An aspartate in a loop near the target's N-terminus stood out at this site, with arginines from both antibody chains reaching toward it. The target was 4a-hydroxytetrahydrobiopterin dehydratase from Katanobacteria, and the binder was an antibody Fv. Every structure and binding effect described here was computed, not measured.

Target sequence: MLKDLNHDWKIQNNKLFLSTKQKDFMACVDLINQIAQIAEKMNHHPNLYINDYRTLEIEVYTHAENKITEKDWELAEEIDKILD

Starting design: VH: EVQLVESGGGLVQPGGSLRLSCAASGFTFSNAFMNWVRQAPGKGLEWVGEIKNEKDSYTTHYAESVKGRFTISRDDSKNSLYLQMNSLKTEDTAVYYCARERRPASPDPNVHGSLDPWGQGTTVTVSS VL: DIVMTQTPLSLSVTPGQPASISCKSSQSLVDEYGNTYLNWVLQKPGQSPQRLIYEVSNRSSGVPDRFSGSGSGTDFTLKISRVEAEDVGVYYCMQGRSPPTFGQGTKLEIK

The two are predicted to dock like this:
Amino acid sequence: MLKDLNHDWKIQNNKLFLSTKQKDFMACVDLINQIAQIAEKMNHHPNLYINDYRTLEIEVYTHAENKITEKDWELAEEIDKILD
Amino acid sequence: EVQLVESGGGLVQPGGSLRLSCAASGFTFSNAFMNWVRQAPGKGLEWVGEIKNEKDSYTTHYAESVKGRFTISRDDSKNSLYLQMNSLKTEDTAVYYCARERRPASPDPNVHGSLDPWGQGTTVTVSS
Amino acid sequence: DIVMTQTPLSLSVTPGQPASISCKSSQSLVDEYGNTYLNWVLQKPGQSPQRLIYEVSNRSSGVPDRFSGSGSGTDFTLKISRVEAEDVGVYYCMQGRSPPTFGQGTKLEIK
């Protein structure tokens, strides 16, 4: 599963995690908007953080089950494509 | 399971040509950046080159030691990577590995990611 | 090209003891965003290379936590807290800031 993604996602605290430093704050916001469209379509939402004005951190897990589920892997695949 | 399997190695005389293949499975090959790395007998690893995906126009980059002689190509419909080697020299003798490039978490398009996984290698011997 | 220099080129370690490998680059591996393009690769006897650590300190999936990477700028270190027999092989550092280059390799043996 991790090795099927192009970016080096990792499992951290029972969540799928990826961190990326972008050009600036608005680049992070643009990515968030693209991720939000997919998350709404799937009715499955990640945690998204902008730190240090241009670092986007992405966490994907199923809160109700407090673990990574198949929907989380599907969402991570879609996010991975957006980051390409 | 992600797998890369090289083939096409063999014995060739200096000035000859050889074409290597790498068959990929277990991942979406068409999205990946792919690399060739070689290892001369008893020596360390030397990067040969890279080919990007369709979104990046299949752009290629080569080590200076092989520029103009080697050409990397791919066929996404066959999940296959190729290395065409022309004007071979004795110093091209090596085991040749294909490897999948992982995308670094950086917006800089000119950096190279780490390599994971690597294939088993195919041996090329250039000798009179 | 960026030259990668590893020390030592060979080391022999008693099982259970620590090991440390240094890798120095001729230029900084840090970009303007703070990303550092230093990776470690292990080639076990008779096998193809495998990724061990990427971006300085991140272990590849399945790599035991006795392996750790550290460093910054031009100076990097791979540490094995307790060497086991399965750790035998040649360790290479690799940089991705420019056309990729590898260190000469460090051969780890059990004594």
């Amino acid at each position: 599963m991790l090795k099927d993604l192009n970016h080096d996602w990792k499992i951290q605290n029972n969540k799928l995690f990826l961190s990326t430093k972008q050009k600036d704050f608005m680049a992070c916001v643009d990515l968030i908007n693209q991720i939000a469209q997919i998350a709404e379509k799937m009715n499955h939402h990640p945690n998204l953080y902008i730190n240090d004005y241009r670092t986007l951190e992405i966490e994907v897990y199923t809160h109700a089950e407090n673990k990574i589920t198949e929907k989380d892997w599907e969402l991570a695949e879609e996010i991975d494509k957006i980051l390409d | 399971e992600v797998q890369l399997v090289e083939s096409g190695g063999g014995l060739v005389q200096p000035g000859g040509s050889l074409r290597l293949s790498c068959a990929a499975s277990g991942f979406t090959f068409s999205n990946a950046f792919m690399n060739w790395v070689r290892q001369a007998p008893g020596k360390g690893l030397e990067w040969v080159g890279e080919i990007k995906n369709e979104k990046d126009s299949y752009t290629t980059h080569y080590a200076e030691s092989v520029k103009g002689r080697f050409t990397i190509s791919r066929d996404d419909s066959k999940n296959s990577l190729y290395l065409q080697m022309n004007s071979l020299k004795t110093e091209d003798t090596a085991v040749y590995y294909c490897a999948r490039e992982r995308r670094p978490a950086s917006p800089d398009p000119n950096v190279h990611g780490s390599l994971d996984p690597w294939g088993q290698g195919t041996t090329v011997t250039v000798s009179s | 090209d960026i030259v990668m220099t590893q020390t030592p080129l060979s080391l022999s370690v008693t099982p259970g003891q620590p090991a440390s490998i240094s890798c120095k680059s001729s230029q900084s591996l840090v970009d303007e965003y703070g990303n550092t393009y230093l990776n470690w690769v292990l080639q076990k006897p008779g096998q193809s290379p495998q990724r061990l650590i990427y971006e300085v300190s991140n272990r590849s999936s399945g790599v035991p936590d006795r392996f750790s990477g550290s460093g910054s700028g031009t100076d990097f270190t791979l540490k094995i807290s307790r060497v086991e027999a399965e750790d035998v092989g040649v360790y290479y550092c690799m940089q991705g800031r420019s056309p990729p280059t590898f260190g000469q390799g460090t051969k780890l043996e059990i004594k």

With each chain numbered sequentially, that aspartate was target D8. It formed salt bridges with heavy-chain R102 and light-chain R51 and lay against light-chain Y54. The starting design served as the current lead until a variant outranked it.

## Trial 1: Light-chain N58

Heavy-chain F33I was combined with light-chain N58D and P99L. Of the old residues, only N58 had a steady contact, a hydrogen bond to target K10. The set was predicted to be harmless but offered no gain, and it was not kept. The new aspartate formed a salt bridge with K10, so any benefit was probably small or offset by the other replacements.

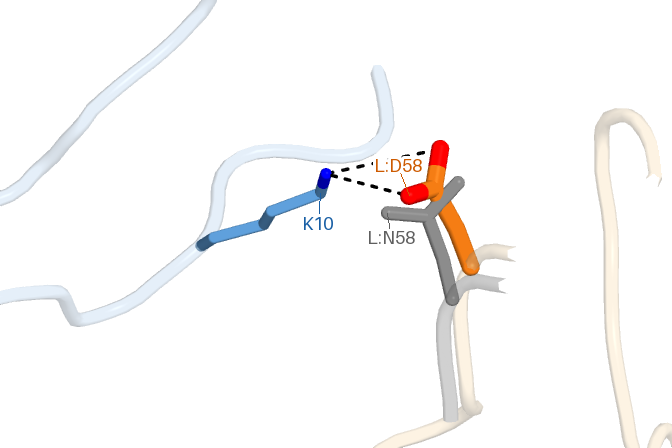
Light-chain N58D is shown beside target K10, with the old side chain gray, the new one orange and the target blue. Here and below, any dashes link polar atoms that lie close in one sampled model; the discussion ignores those that don't recur across predictions.

## Trial 2: Light-chain tyrosines

Heavy-chain S114Y joined light-chain Y33H and Y54R. Y33 had rested on target K21, Q22, K23 and R54, while Y54 and, faintly, S114 had met target D8. The variant ranked far worse and could not be placed reliably. Losing both tyrosine rings may have removed useful packing.

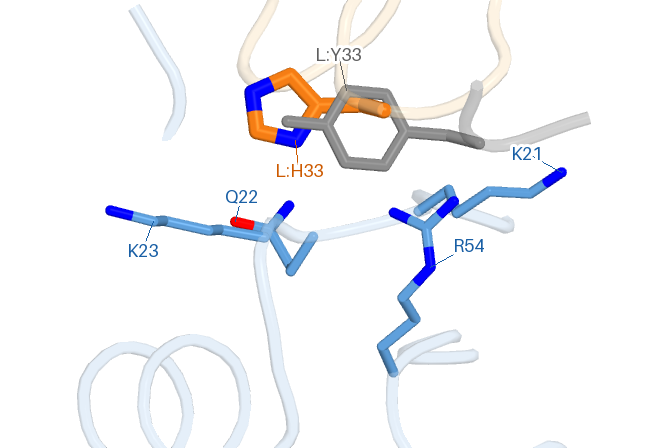
Light-chain Y33H is shown with target K21, Q22, K23 and R54.

## Trial 3: Lysine and leucine

Heavy-chain R100K changed a residue hydrogen-bonded to the target K3 backbone, and light-chain Y33L removed the ring lying across target K21 to K23 and R54. The ranking hardly moved, and the current lead stayed. The lysine bonded to the backbone of target K3 and L5, while the leucine touched target Q22 and kept the backbone hydrogen bond to R54. Gains elsewhere, including a bond from heavy-chain T28 to target E77, may have balanced the lost packing.

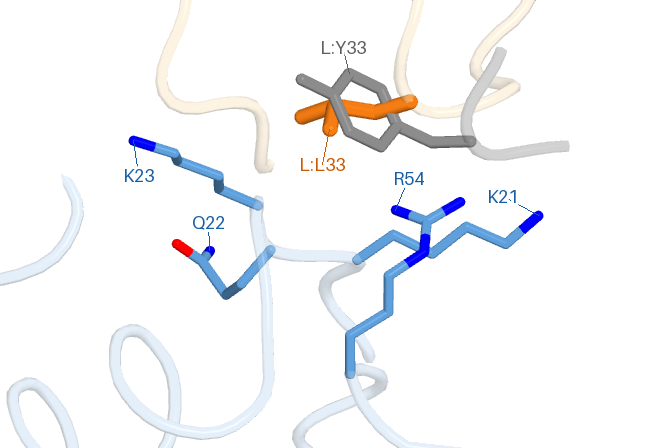
Light-chain Y33L appears beside target K21, Q22, K23 and R54.

## Trial 4: Serine and larger rings

The replacements were heavy-chain R102S and P104Y and light-chain G34W. R102 had engaged target D8 and the backbone of K3, L5 and H7; P104 had grazed target H7, and G34 target K21 and R54. The modelled interface deteriorated sharply, leaving no dependable arrangement. Serine lacks arginine's reach and charge, a likely cause, though the new rings may also have clashed.

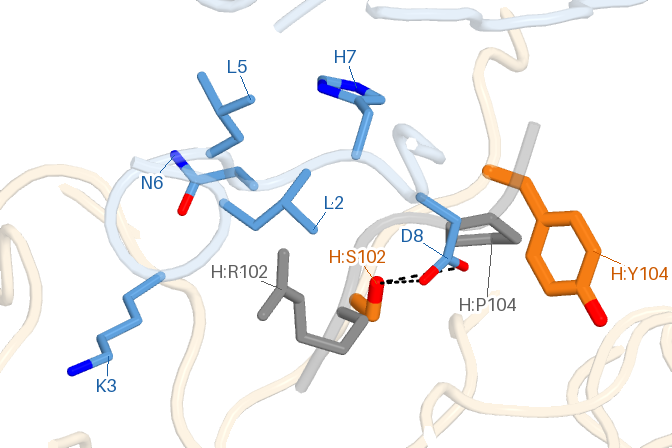
Heavy-chain R102S and P104Y are shown with target K3, L5, H7 and D8.

## Trial 5: Light-chain Y54

Heavy-chain A32V altered a residue that skimmed target N6, and light-chain Y54H altered the ring against target D8. The pair ranked lower, with no trustworthy placement. Histidine may have covered D8 less well, but the valine could also have been responsible.

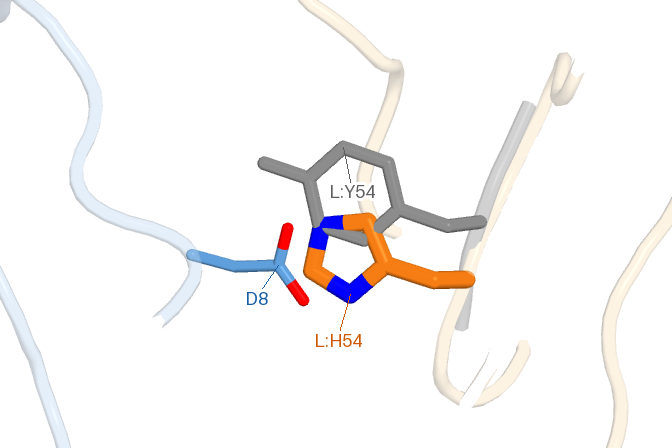
Light-chain Y54H appears next to target D8.

## Trial 6: Heavy-chain asparagines

Heavy-chain K55N and R102N replaced the lysine bonded to the target D84 backbone and the arginine holding target D8 and its loop. They were expected to hurt badly, and no convincing complex emerged. As in trial 4, a short neutral residue probably could not do the work of R102.

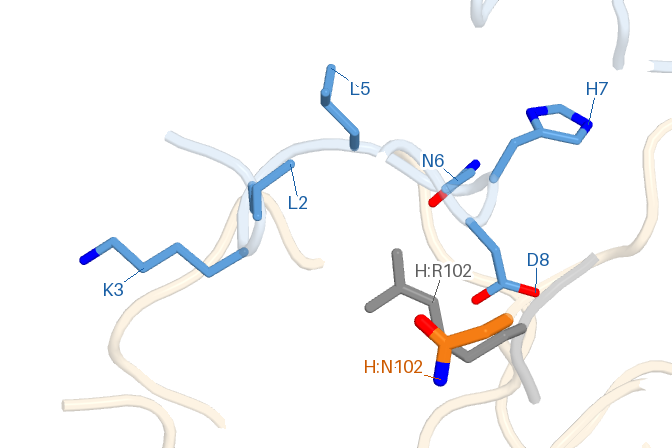
Heavy-chain R102N is shown with target K3, L5, H7 and D8.

## Trial 7: Near target K21 and Q22

Heavy-chain P107D came with light-chain N35F. The proline had leaned on target Q22, and the asparagine had brushed target K21. This variant ranked worse, and its position on the target was uncertain. Losing proline may have loosened CDR-H3, or phenylalanine may have crowded K21.

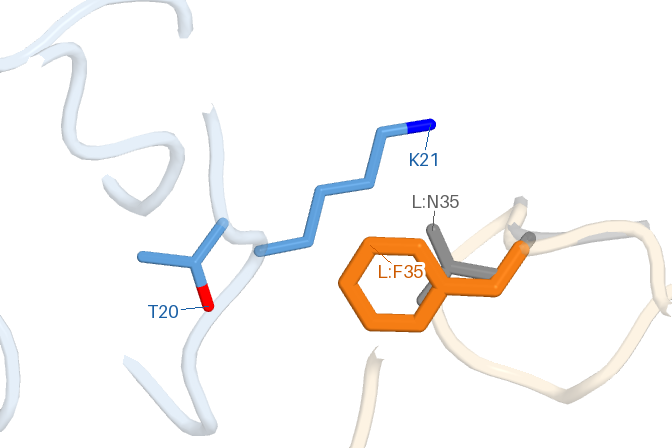
Light-chain N35F, overlaid on the earlier design's pose, is shown near target T20 and K21.

## Trial 8: Around target D8

Heavy-chain S114R and light-chain Y54F both changed neighbours of target D8, the serine only a marginal one. The modelled interface deteriorated, and its contacts could not be read reliably. The tyrosine hydroxyl may have mattered, or there may have been no room for another arginine.

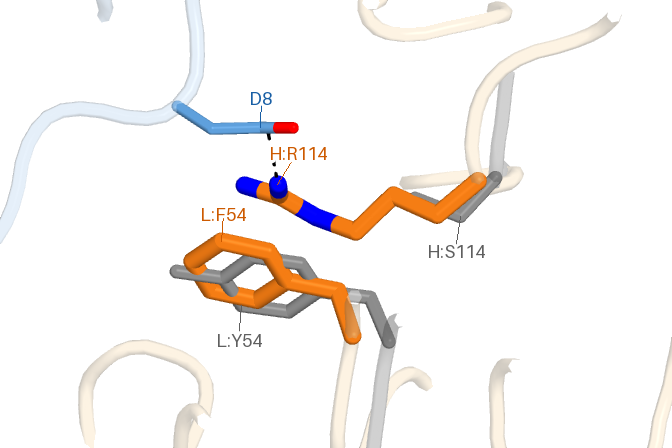
Light-chain Y54F and heavy-chain S114R appear with target D8.

## Trial 9: Glutamines and a serine

Heavy-chain N31Q and R100S accompanied light-chain N35Q. The asparagines had lightly touched target N6 and K21, respectively, and R100 had bonded to the target K3 backbone. The set was predicted to be very harmful and gave no settled complex. Since lysine had been tolerated at heavy-chain position 100, a long, positive side chain may have been needed there.

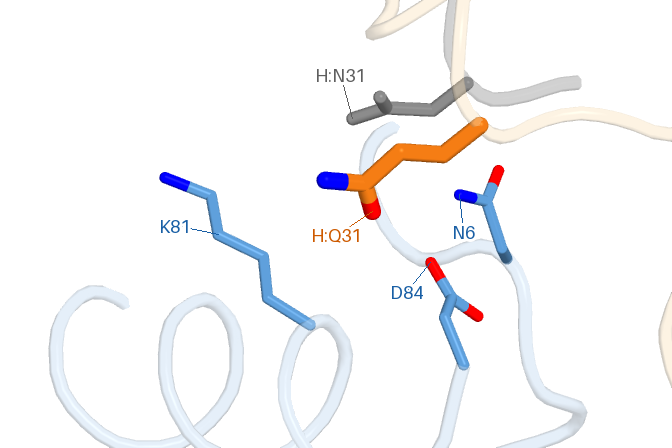
Heavy-chain N31Q is shown with target N6, K81 and D84.

## Trial 10: Charges in the CDR2 loops

Heavy-chain N53R was tried with light-chain Y37L and N58D. Only N58 had consistently contacted the target, at K10. The variant ranked better and became the current lead, carrying all three replacements forward.

Heavy-chain R53 now lay against the target's C-terminal D84 in a salt bridge, and light-chain D58 paired with K10. Light-chain L37 made no lasting contact, and heavy-chain V2 left target K3. Complementary charges probably explained the gain, although N58D had brought none in the company it had in trial 1.

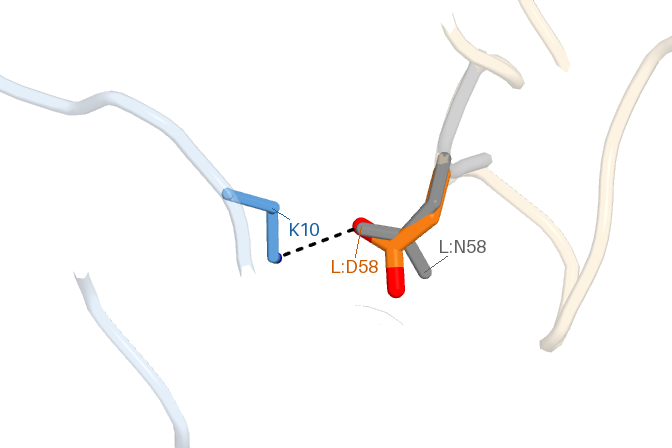
Light-chain N58D appears beside target K10.

## Trial 11: Returning to asparagine

Heavy-chain R53N and light-chain D58N reverted the partners of target D84 and K10, leaving light-chain L37 in place. The result ranked lower than the current lead. N53 scarcely reached D84, and N58 returned to a hydrogen bond with K10. This suggested that at least one of the charged residues had contributed, without showing which.

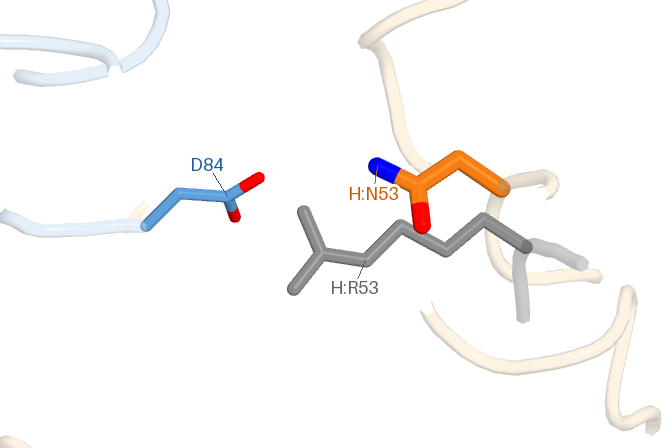
Heavy-chain R53N is shown with target D84.

## Trial 12: Neutral polar residues

Heavy-chain F33N joined light-chain E32S and D58N. F33 had no regular partner, E32 had grazed target R54, and D58 had paired with target K10. Together they were expected to hurt. N58 still touched and hydrogen-bonded to K10, while the other new residues made no steady contact. Losing negative charge near these basic target residues was a plausible cause.

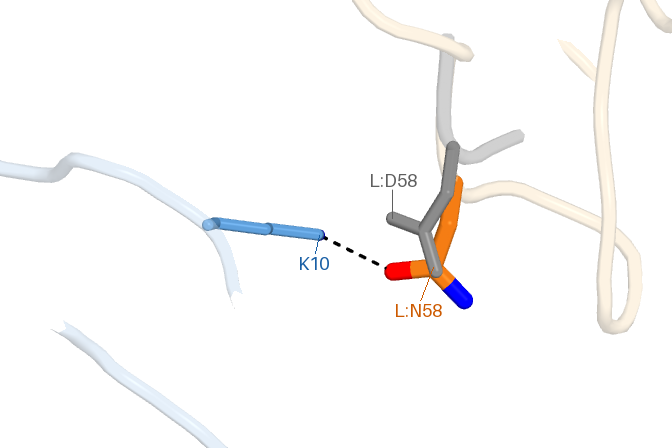
Light-chain D58N appears with target K10.

## Trial 13: Heavy-chain acids

Heavy-chain R53D and S106E replaced the partner of target D84 and a serine just reaching target T20 and K21. The design ranked far lower, with no credible placement. Aspartate probably repelled D84, and glutamate may have fitted poorly against the target strand.

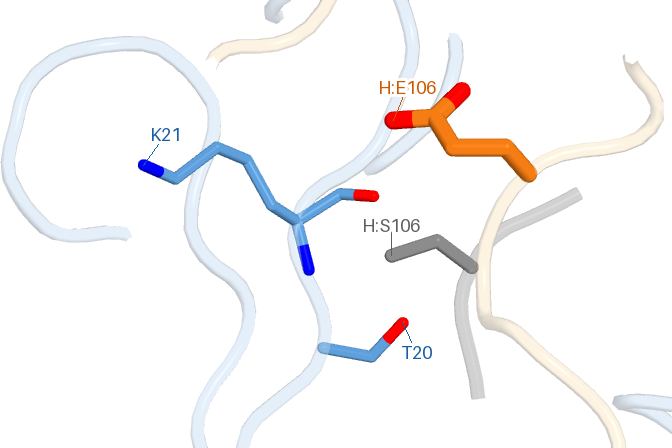
Heavy-chain S106E is shown near target T20 and K21.

## Trial 14: Rearranging aromatics

Heavy-chain R102Y was combined with light-chain Y33F and Y54E. R102 had held target D8 and the L5 and N6 backbone, Y33 had met target Q22, K23 and R54, and Y54 had covered D8. The modelled interface deteriorated severely and lost its definition. Removing a positive charge beside D8 while adding a negative one seemed the likeliest reason.

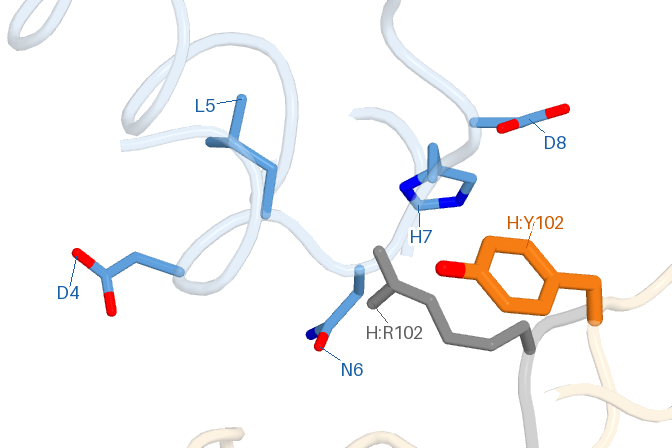
Heavy-chain R102Y appears with target D4, L5, N6, H7 and D8.

## Trial 15: Tyrosine in, tyrosine out

Heavy-chain H112Y was paired with light-chain Y33L. H112 had no persistent contact, whereas Y33 had rested on target Q22 and K23 and bonded through its backbone to target R54. The pair was predicted to be helpful, and both replacements entered the current lead.

L33 kept only the backbone bond, and Y112 found no steady partner, so their contacts did not explain the gain. Y33L had also been part of a neutral pair in trial 3, and neither replacement could be credited alone.

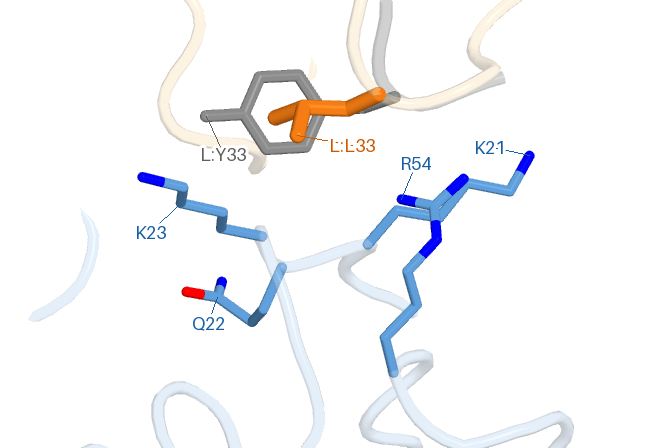
Light-chain Y33L is shown against target K21, Q22, K23 and R54.

## Trial 16: Moving an arginine

The replacements were heavy-chain R103Y and S106R and light-chain S61K. In the current lead, S106 hydrogen-bonded to the target K21 backbone, while R103 and S61 only skimmed target H7 and L2, respectively. The variant ranked far worse and found no reliable position. Arginine may have been too bulky where serine approached the target backbone.

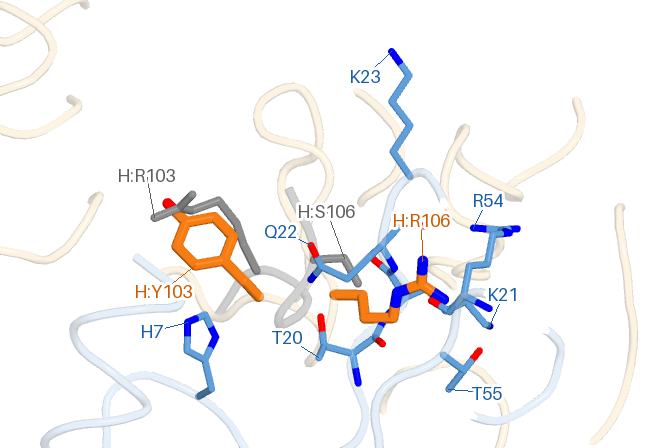
Heavy-chain S106R and R103Y, overlaid on the earlier design's pose, appear with target H7, T20 to K23, R54 and T55.

## Trial 17: Across the heavy-chain loops

Heavy-chain N31T, K55Y and A105L came together. N31 and K55 had marginal contacts with target N6 and D84, respectively; A105 had nestled against target H7 and L18, its backbone bonded to target T20. The set was expected to hurt greatly and yielded no dependable complex. Leucine may have overfilled the space that alanine occupied.

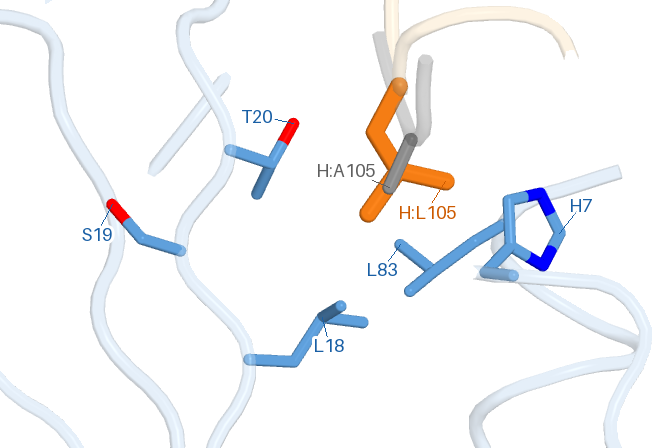
Heavy-chain A105L is shown with target H7, L18, S19, T20 and L83.

## Trial 18: Exchanging serines

Heavy-chain N31S and S106D accompanied light-chain S61I. S106 had bonded to the target K21 backbone, while N31 had brushed target N6 and S61 target L2. The variant ranked worse. I61 gained packing against target L2 and K3, but D106 touched K21 without the hydrogen bond. Heavy-chain R100 also traded its salt bridge with target D4 for a bond to the K3 backbone, and heavy-chain P107 left target Q22. These losses probably outweighed the added packing.

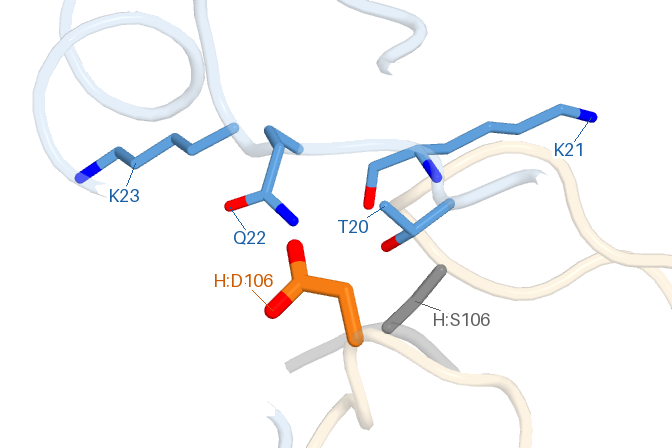
Heavy-chain S106D appears beside target T20, K21, Q22 and K23.

## The final design and its interface

The best design came from trial 15 and carried heavy-chain N53R and H112Y with light-chain Y33L, Y37L and N58D. It ranked far higher than the start, and its interface was predicted with moderate confidence.

Final design: VH: EVQLVESGGGLVQPGGSLRLSCAASGFTFSNAFMNWVRQAPGKGLEWVGEIKREKDSYTTHYAESVKGRFTISRDDSKNSLYLQMNSLKTEDTAVYYCARERRPASPDPNVYGSLDPWGQGTTVTVSS VL: DIVMTQTPLSLSVTPGQPASISCKSSQSLVDELGNTLLNWVLQKPGQSPQRLIYEVSDRSSGVPDRFSGSGSGTDFTLKISRVEAEDVGVYYCMQGRSPPTFGQGTKLEIK

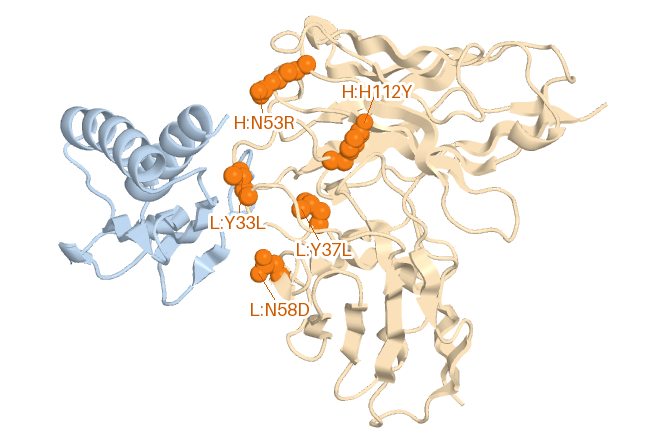
The final complex is shown with the target pale blue, the binder pale orange and side chains differing from the start as orange spheres.

The predictions favored long, positive side chains facing the target's N-terminal loop. Heavy-chain R102 and light-chain R51 paired with target D8, light-chain Y54 lay against it, and heavy-chain R100 paired with target D4. Matching charges also appeared useful elsewhere, with light-chain D58 at target K10 and heavy-chain R53 near target D84, although that last salt bridge was absent from the final model.

Along target L18 to Q22, the models favored compact residues at heavy-chain A105, S106 and P107, which allowed close packing and hydrogen bonds involving the backbone. Light-chain L33 and G34 bonded to target R54 and K21 through their own backbones, and position 33 did not need a ring.

Most warnings came from combined replacements, so blame on any single one remained an inference. With that limit, the predictions argued against removing positive charge at heavy-chain 100 or 102, replacing light-chain Y54, facing target D84 with an acid, or putting bulky or charged side chains at heavy-chain 105 to 107.